# Substitutions in a minibinder against HPr

The target is the bacterial phosphocarrier protein HPr.

Target sequence: MGYEPGMKFGEKRAPVSAQREVRITNKLGLHARPAAQFVKRANSFRSEIWIVKEGKRYSVASLIDVLRANLDCGATATLEAHGVDAEEALEQLEKLLAEFHEEDDV

Starting binder sequence: GASVERSKRLLIKIMLETAKVLAKKDPVAAEKLRRIVEERGESGSLEELVELFVDVADKNEDLRDQIKEIIQKVVEEAQ

Co-folded model of the target and the binder:
Amino acid sequence: MGYEPGMKFGEKRAPVSAQREVRITNKLGLHARPAAQFVKRANSFRSEIWIVKEGKRYSVASLIDVLRANLDCGATATLEAHGVDAEEALEQLEKLLAEFHEEDDV
Amino acid sequence: GASVERSKRLLIKIMLETAKVLAKKDPVAAEKLRRIVEERGESGSLEELVELFVDVADKNEDLRDQIKEIIQKVVEEAQ
Repeated sequence: MGYEPGMKFGEKRAPVSAQREVRITNKLGLHARPAAQFVKRANSFRSEIWIVKEGKRYSVASLIDVLRANLDCGATATLEAHGVDAEEALEQLEKLLAEFHEEDDV
Repeated sequence: GASVERSKRLLIKIMLETAKVLAKKDPVAAEKLRRIVEERGESGSLEELVELFVDVADKNEDLRDQIKEIIQKVVEEAQ
């Protein structure tokens, strides 16, 4: 297993590992504006978060790394997180990606 | 930290290269971008530079592919 089990009573939560496959569905993809929004949201969490695409890993803490991932419309990637809030971070980031698609429909 | 400073240096270079490409389309906007980056690049926060870059890129969506190419080259050159 790639994560530590359990929580300590009365103390900070133990870090966990999580991953989630995502698909980019907004018309212009994760270009400059939505990429910056993604990075900002990702940096609000304590977990380390990575985009994994085509065998390469990109840090979501870095706008430059996220833009290098070339997440155009239709692209798929895996979000990986490790930290005390890993599951929530991935859930919130997936929701943010869906919000970018909703903006296209207008 | 050292990572933040590296990210800031790369972003400054990307913005200056973007200004060169923008100059072909809108020389006034390109000169303004270059001037701001040169005056505030080292003294500004990473967050401030990100906001400036994003605003320029958002207003110039037709340069998206050229900006992607600039990013690749700048990162490769830094290795």

Nothing here has been assayed: all structures and all effects on binding are a model's predictions.

## Helices 3 and 4 against the target

Step 1 is Q72V, on binder helix 4. All told, the variant is predicted to bind more weakly than the starting design, which remains the running best. Binder Gln72 only grazes target Arg68, and with valine the model finds no reliable placement for the binder. A hydrophobic, β-branched side chain may be a poor neighbour for a charged arginine, and it also suits a helix less well.

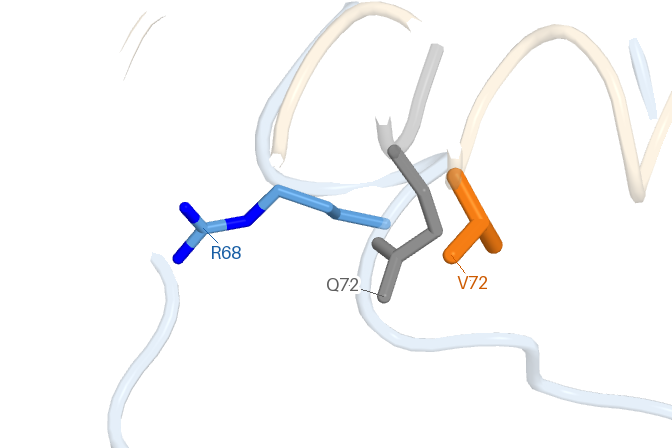
Q72V beside target Arg68, with the old side chain in gray, the new one in orange and the target in blue. Only one of the repeated predictions is pictured each time, with dashes for its possible hydrogen bonds; the text counts only contacts that most of the models share.

Step 2 enters V54E, on helix 3. The predicted verdict is a severely impaired binder. Binder Val54 rests against target Ala32 and Arg33, while the glutamate variant has no dependable pose. Although an arginine is nearby, the position seems to need a compact nonpolar group, perhaps because a carboxylate would be partly buried there.

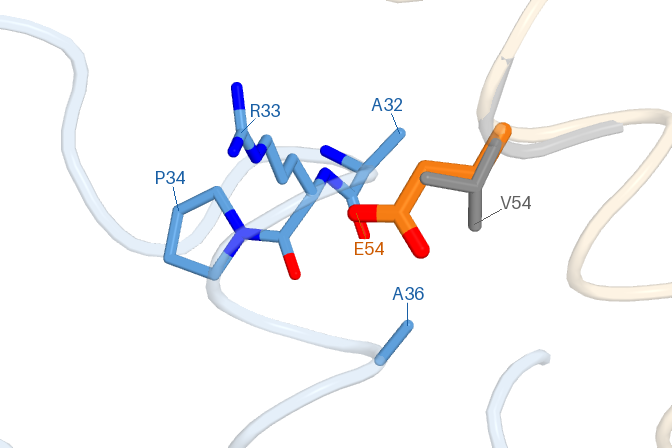
V54E laid onto the earlier design's pose, with target Ala32, Arg33, Pro34 and Ala36.

Step 3 makes K68N on helix 4. Note that it is expected to weaken the complex greatly. Binder Lys68 forms a salt bridge with Asp72 in a target loop. The new contacts are uncertain, but asparagine has neither the charge nor the reach of lysine, so loss of that pair is a likely cause.

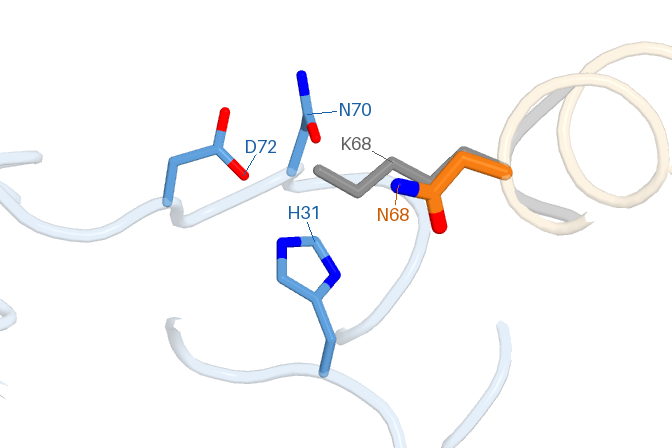
K68N with target His31, Asn70 and Asp72.

Step 4 is F53I, on helix 3. The variant's predicted affinity sinks far below the running best. Binder Phe53 only brushes target Ala32, Leu63 and Leu67, and the isoleucine variant cannot be placed with confidence. Such light contacts hardly explain so large a drop. The ring may also support the binder's own helical packing.

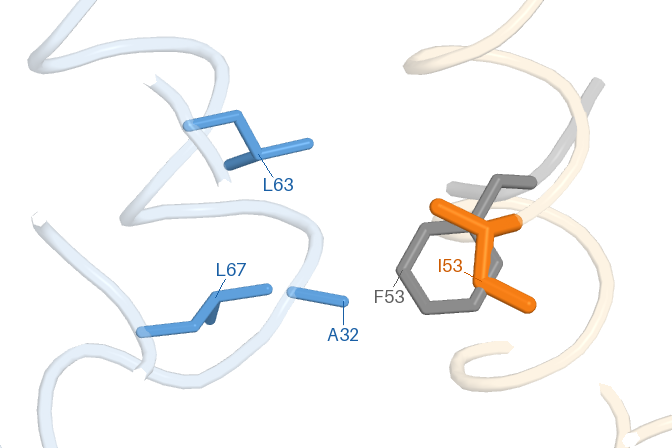
F53I overlaid on the earlier design's pose, with target Ala32, Leu63 and Leu67.

## Helix 1 and the patch around target Ile64

Step 5 puts I14R on helix 1. Following this substitution, the modelled complex is much less stable. Binder Ile14 lies against target Ile64, a pairing of two hydrophobic side chains. No trustworthy arrangement emerges with arginine, whose charge is probably costly to hold against this nonpolar surface.

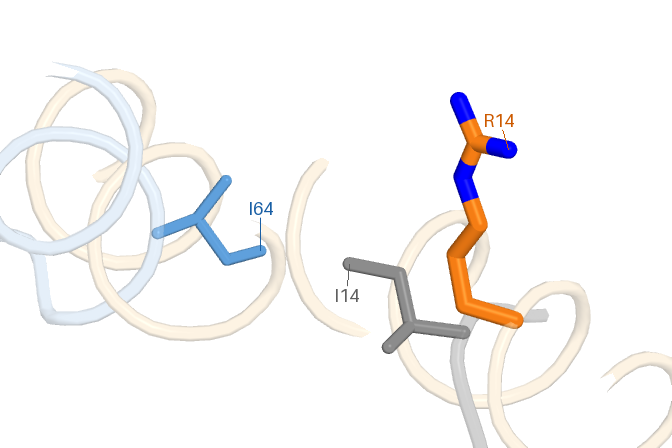
I14R laid onto the earlier design's pose, next to target Ile64.

Step 6 combines S7P and I14K on helix 1 with F53I on helix 3. With all three, the predicted complex seems far more loosely bound. In the running best, binder Ser7 skims target Ser62 and Ile64, while binder Ile14 and Phe53 face the hydrophobic residues described above. The variant's contacts are unresolved. Proline can disrupt a helix and lysine brings charge to a nonpolar contact, but neither is isolated here, and F53I alone already causes a large drop.

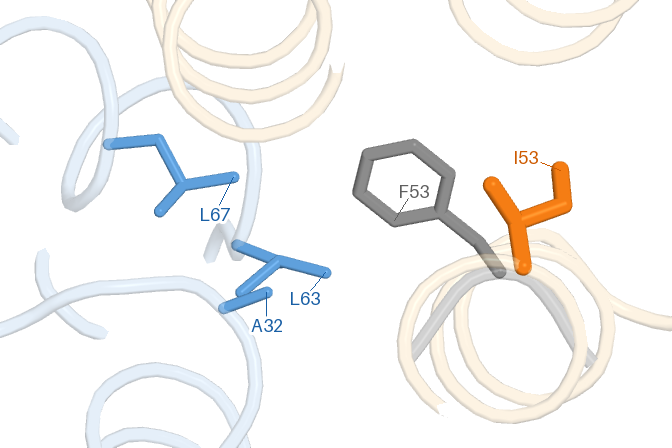
F53I from the triple variant, laid onto the earlier design's pose, with target Ala32, Leu63 and Leu67.

## Around target Arg33, Arg68 and Asp72

Step 7 returns to helix 4 with K68P. All told, this variant is computed to bind much more weakly. Proline cannot replace the salt bridge from binder Lys68 to target Asp72, and the model settles on no clear pose. Helix distortion may contribute, but asparagine also fares badly here, so the missing positive charge is the simplest shared explanation.

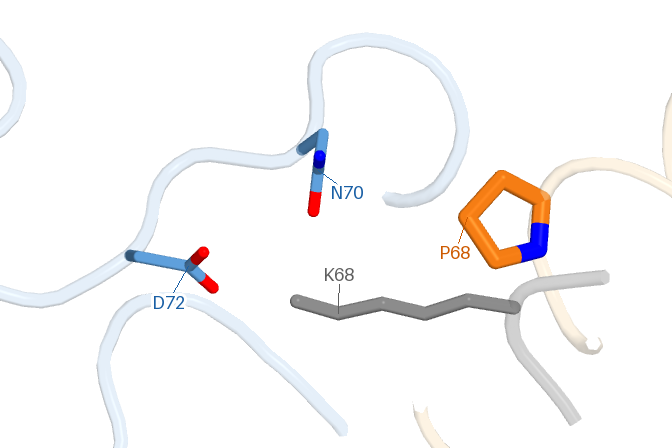
K68P with target Asn70 and Asp72.

Step 8 enters D58W, on helix 3. The computed verdict is a greatly impaired binder. Binder Asp58 makes a salt bridge with target Arg33, whereas the tryptophan variant has no reliable bound structure. A bulky neutral ring gives up the charge pairing and may also crowd the site.

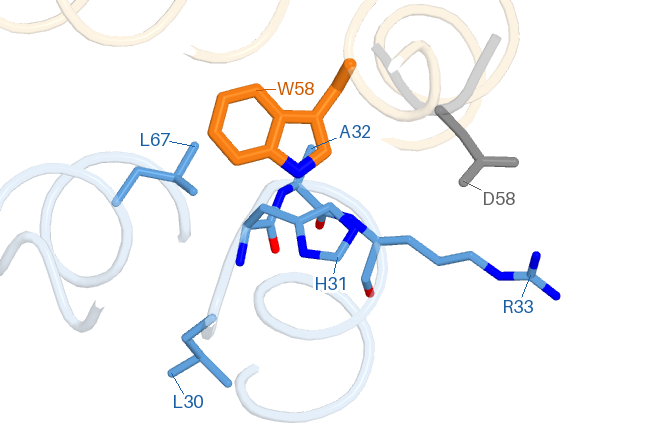
D58W overlaid on the earlier design's pose, with target Leu30, His31, Ala32, Arg33 and Leu67.

Step 9 is I71M, on helix 4. This substitution is expected to weaken the complex sharply. Binder Ile71 nestles against target Leu67 and Arg68, and the methionine's contacts cannot be assigned. Both side chains are hydrophobic, which suggests that shape matters: branched isoleucine may fit where a longer, more flexible chain does not.

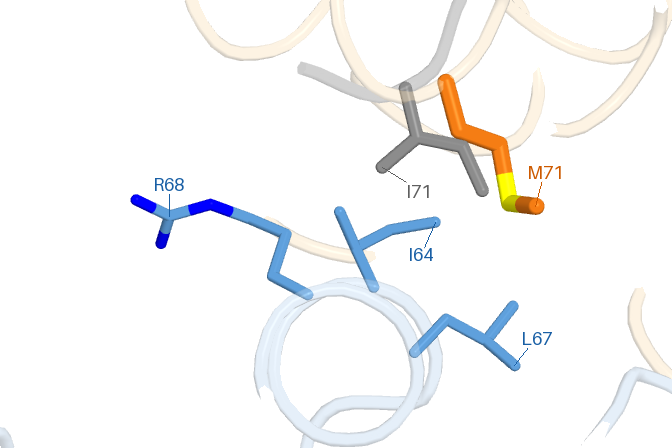
I71M with target Ile64, Leu67 and Arg68.

Step 10 makes K59R on helix 3. The variant's predicted affinity stays about level with the running best. Neither side chain keeps a steady contact with the target, and both are positive, so the interface probably sees little difference. No substitution so far is carried forward.

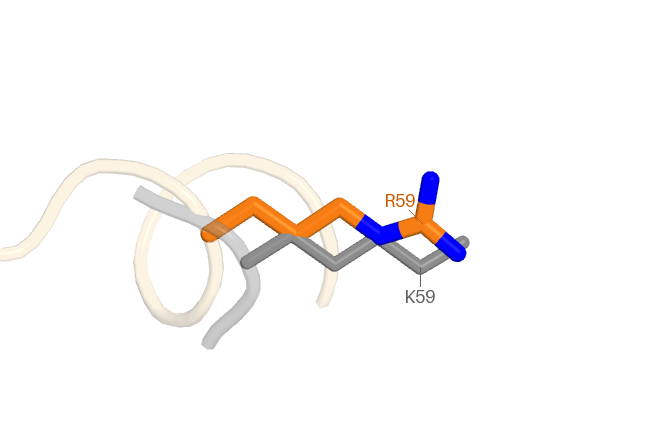
K59R, with no target residue close enough to draw.

Step 11 is Q72D, on helix 4. Following this substitution, the modelled complex is more stable. Where glutamine only grazes target Arg68, the binder's new Asp72 forms a salt bridge with it. Alongside the valine result, this suggests that the position prefers a polar side chain, and a negative one most of all. Q72D is carried forward in the new running best.

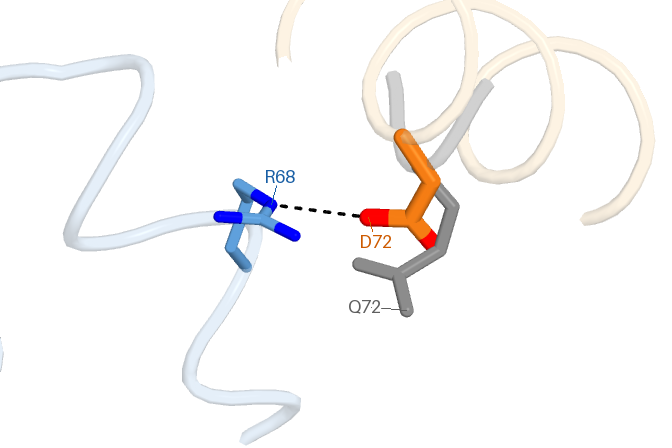
Q72D beside target Arg68.

## Helix 1 beside target Ala61

Step 12 adds S3F near the start of helix 1. With it, the predicted complex seems about as tightly bound as before. Binder Ser3 has no lasting target contact, while phenylalanine leans on Ala61 in a target loop. That small nonpolar contact apparently adds little in this design, and the running best is unchanged.

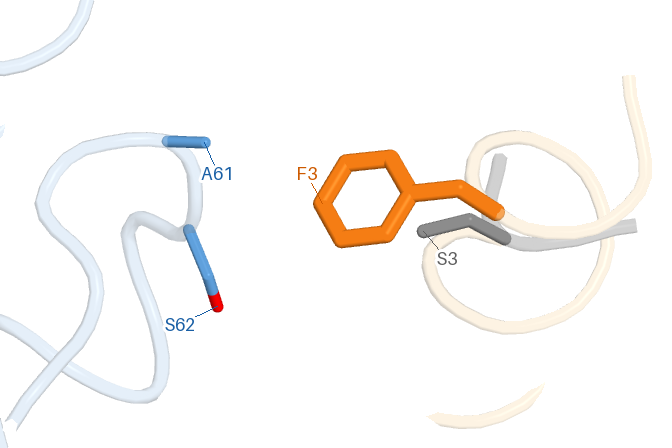
S3F with target Ala61 and Ser62.

## The interface rim on helices 3 and 4

Step 13 is E76Q, on helix 4. All told, the variant is predicted to bind much as the running best does. Binder Glu76 has only a glancing contact with target Arg68, and glutamine holds none. This charge appears to matter little, perhaps because binder Asp72 already pairs with the arginine. The substitution is not kept.

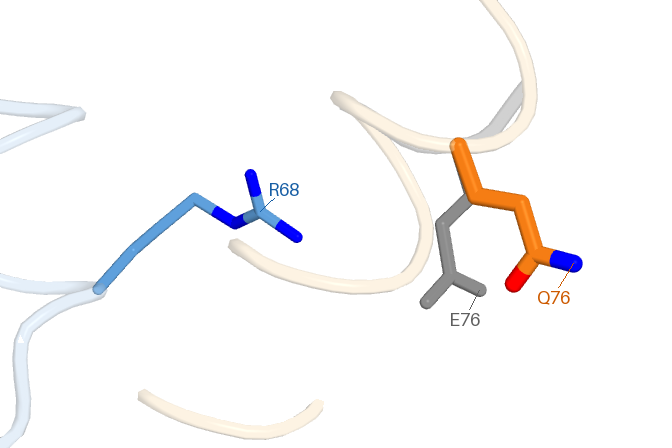
E76Q near target Arg68.

Step 14 enters E51K, on helix 3. The predicted verdict is an impaired binder. Binder Glu51 just reaches target Arg33, while lysine makes no steady contact. A salt bridge from binder Asp55 to Arg33, present in the running best, also disappears. Reversing the charge plausibly makes this acidic stretch less attractive to the arginine, and Glu51 stays.

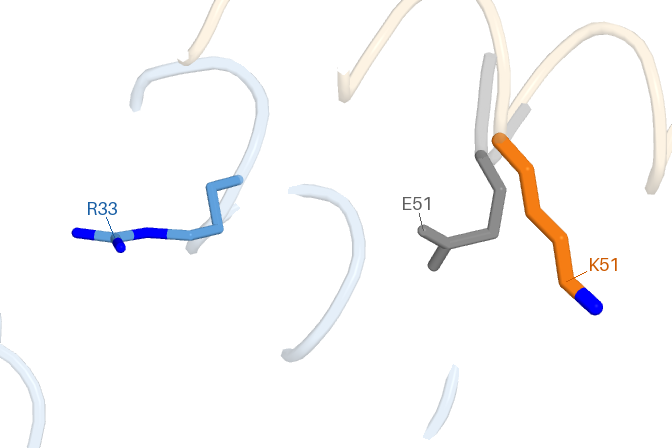
E51K near target Arg33.

Step 15 makes A57W on helix 3. Note that it is expected to weaken the complex. Binder Ala57 scarcely meets target Ala32, whereas tryptophan presses against target His31 and Ala32, and binder Phe53 gains packing with target Leu67. However, binder Asp55 loses its bridge to target Arg33, and binder Arg64 loses its hydrogen bond to the backbone of target Leu28. The large ring may shift the interface at a cost that its added packing cannot repay, so Ala57 is retained.

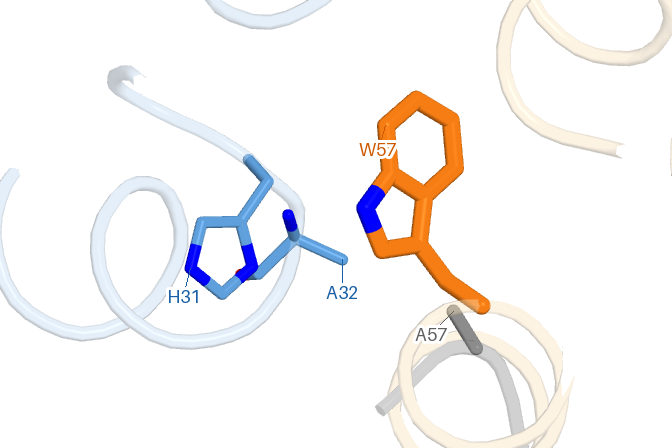
A57W with target His31 and Ala32.

## Around target Ser62 and the interface edges

Step 16 is S7E, on helix 1. The variant's predicted affinity rises far above the running best. Binder Ser7 only skims target Ile64. Glutamate lies against target Ser62 and Ile64, and hydrogen bonds to Ser62 and to the backbone of Leu63 and Ile64. A target helix begins here, so the carboxylate probably caps exposed backbone NH groups that serine is too short to reach.

Binder Phe53 also settles against target Leu63 and Leu67. The bridge from binder Asp55 to target Arg33 is lost again, which suggests that it is dispensable and may not explain the previous two results. S7E joins Q72D in the running best.

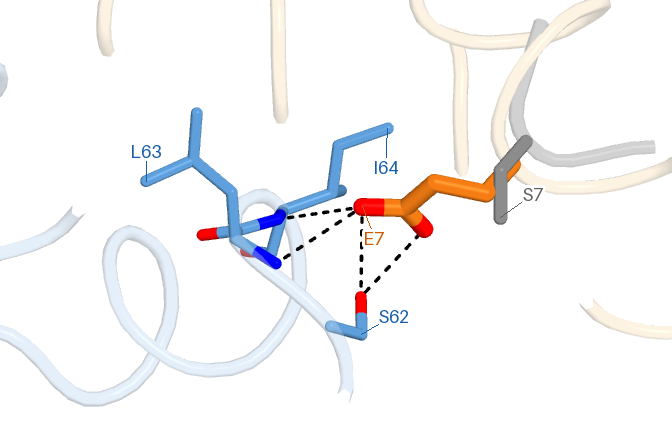
S7E with target Ser62, Leu63 and Ile64.

Step 17 combines S3F on helix 1, G44M in a loop and E61L on helix 4. Following these substitutions, the computed complex is more stable. Binder Phe3 lies against target Ala61 and Ser62, where serine has no steady contact. Binder position 44 has no lasting target contact as either glycine or methionine. Binder Glu61 brushes target Leu28, and its leucine replacement brushes both Leu28 and His31.

Extra nonpolar contact at the edges may help, but no single substitution can take the credit. S3F alone makes little difference in step 12, before Glu7 is present, and the other two are never tested separately. All three are carried forward.

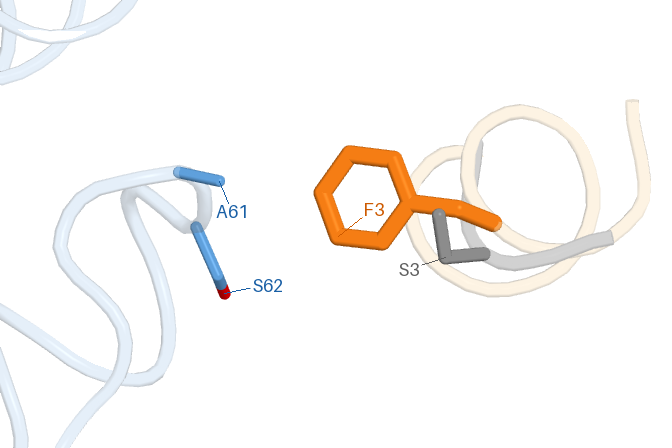
S3F from the triple variant, with target Ala61 and Ser62.

## The whole interface

The best design of the series carries S3F, S7E, G44M, E61L and Q72D. It is predicted to bind far better than the starting design, and its interface is modelled with confidence.

Final binder sequence: GAFVEREKRLLIKIMLETAKVLAKKDPVAAEKLRRIVEERGESMSLEELVELFVDVADKNLDLRDQIKEIIDKVVEEAQ

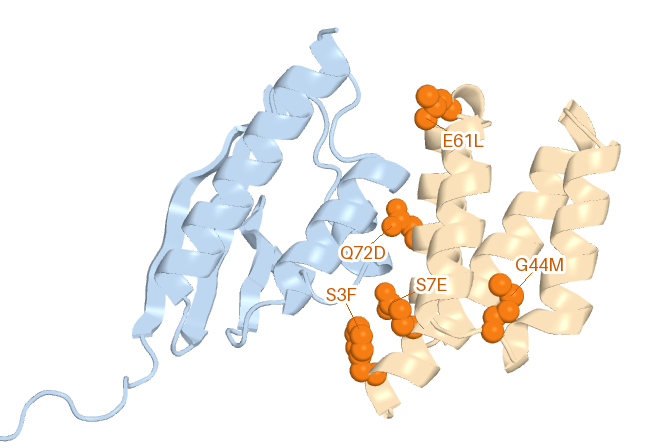
The final complex, with the target in pale blue, the binder in pale orange and side chains that differ from the start as orange spheres.

The predictions favor a binder that covers target Leu63, Ile64 and Leu67 with well-fitted hydrophobic side chains. Binder Leu10, Leu11 and Ile14 meet Ile64, binder Val50 and Phe53 meet Leu63, and binder Phe53 and Ile71 meet Leu67. Beside this patch, binder Val54 sits against target Ala32 and Arg33, and binder Ile71 and Val75 lie along target Arg68. Among the residues compared, position 53 prefers the aromatic ring and position 71 the branched chain.

Around that centre, they favor matched polar partners. Glutamate at binder position 7, reaching target Ser62 and the neighbouring backbone, gives the largest predicted gain. Aspartates at binder positions 58 and 72 pair with target Arg33 and Arg68, respectively. Binder Lys68 engages target Asn70 and Asp72, and binder Arg64 hydrogen bonds to the backbone of target Leu28.

The predictions disfavor charge at binder positions 14 and 54, loss of the charged partners at 58 and 68, lysine at 51, valine at 72 and tryptophan at 57. Added bulk or contact does not reliably help, and is best kept where it leaves the main packing and polar pairs intact.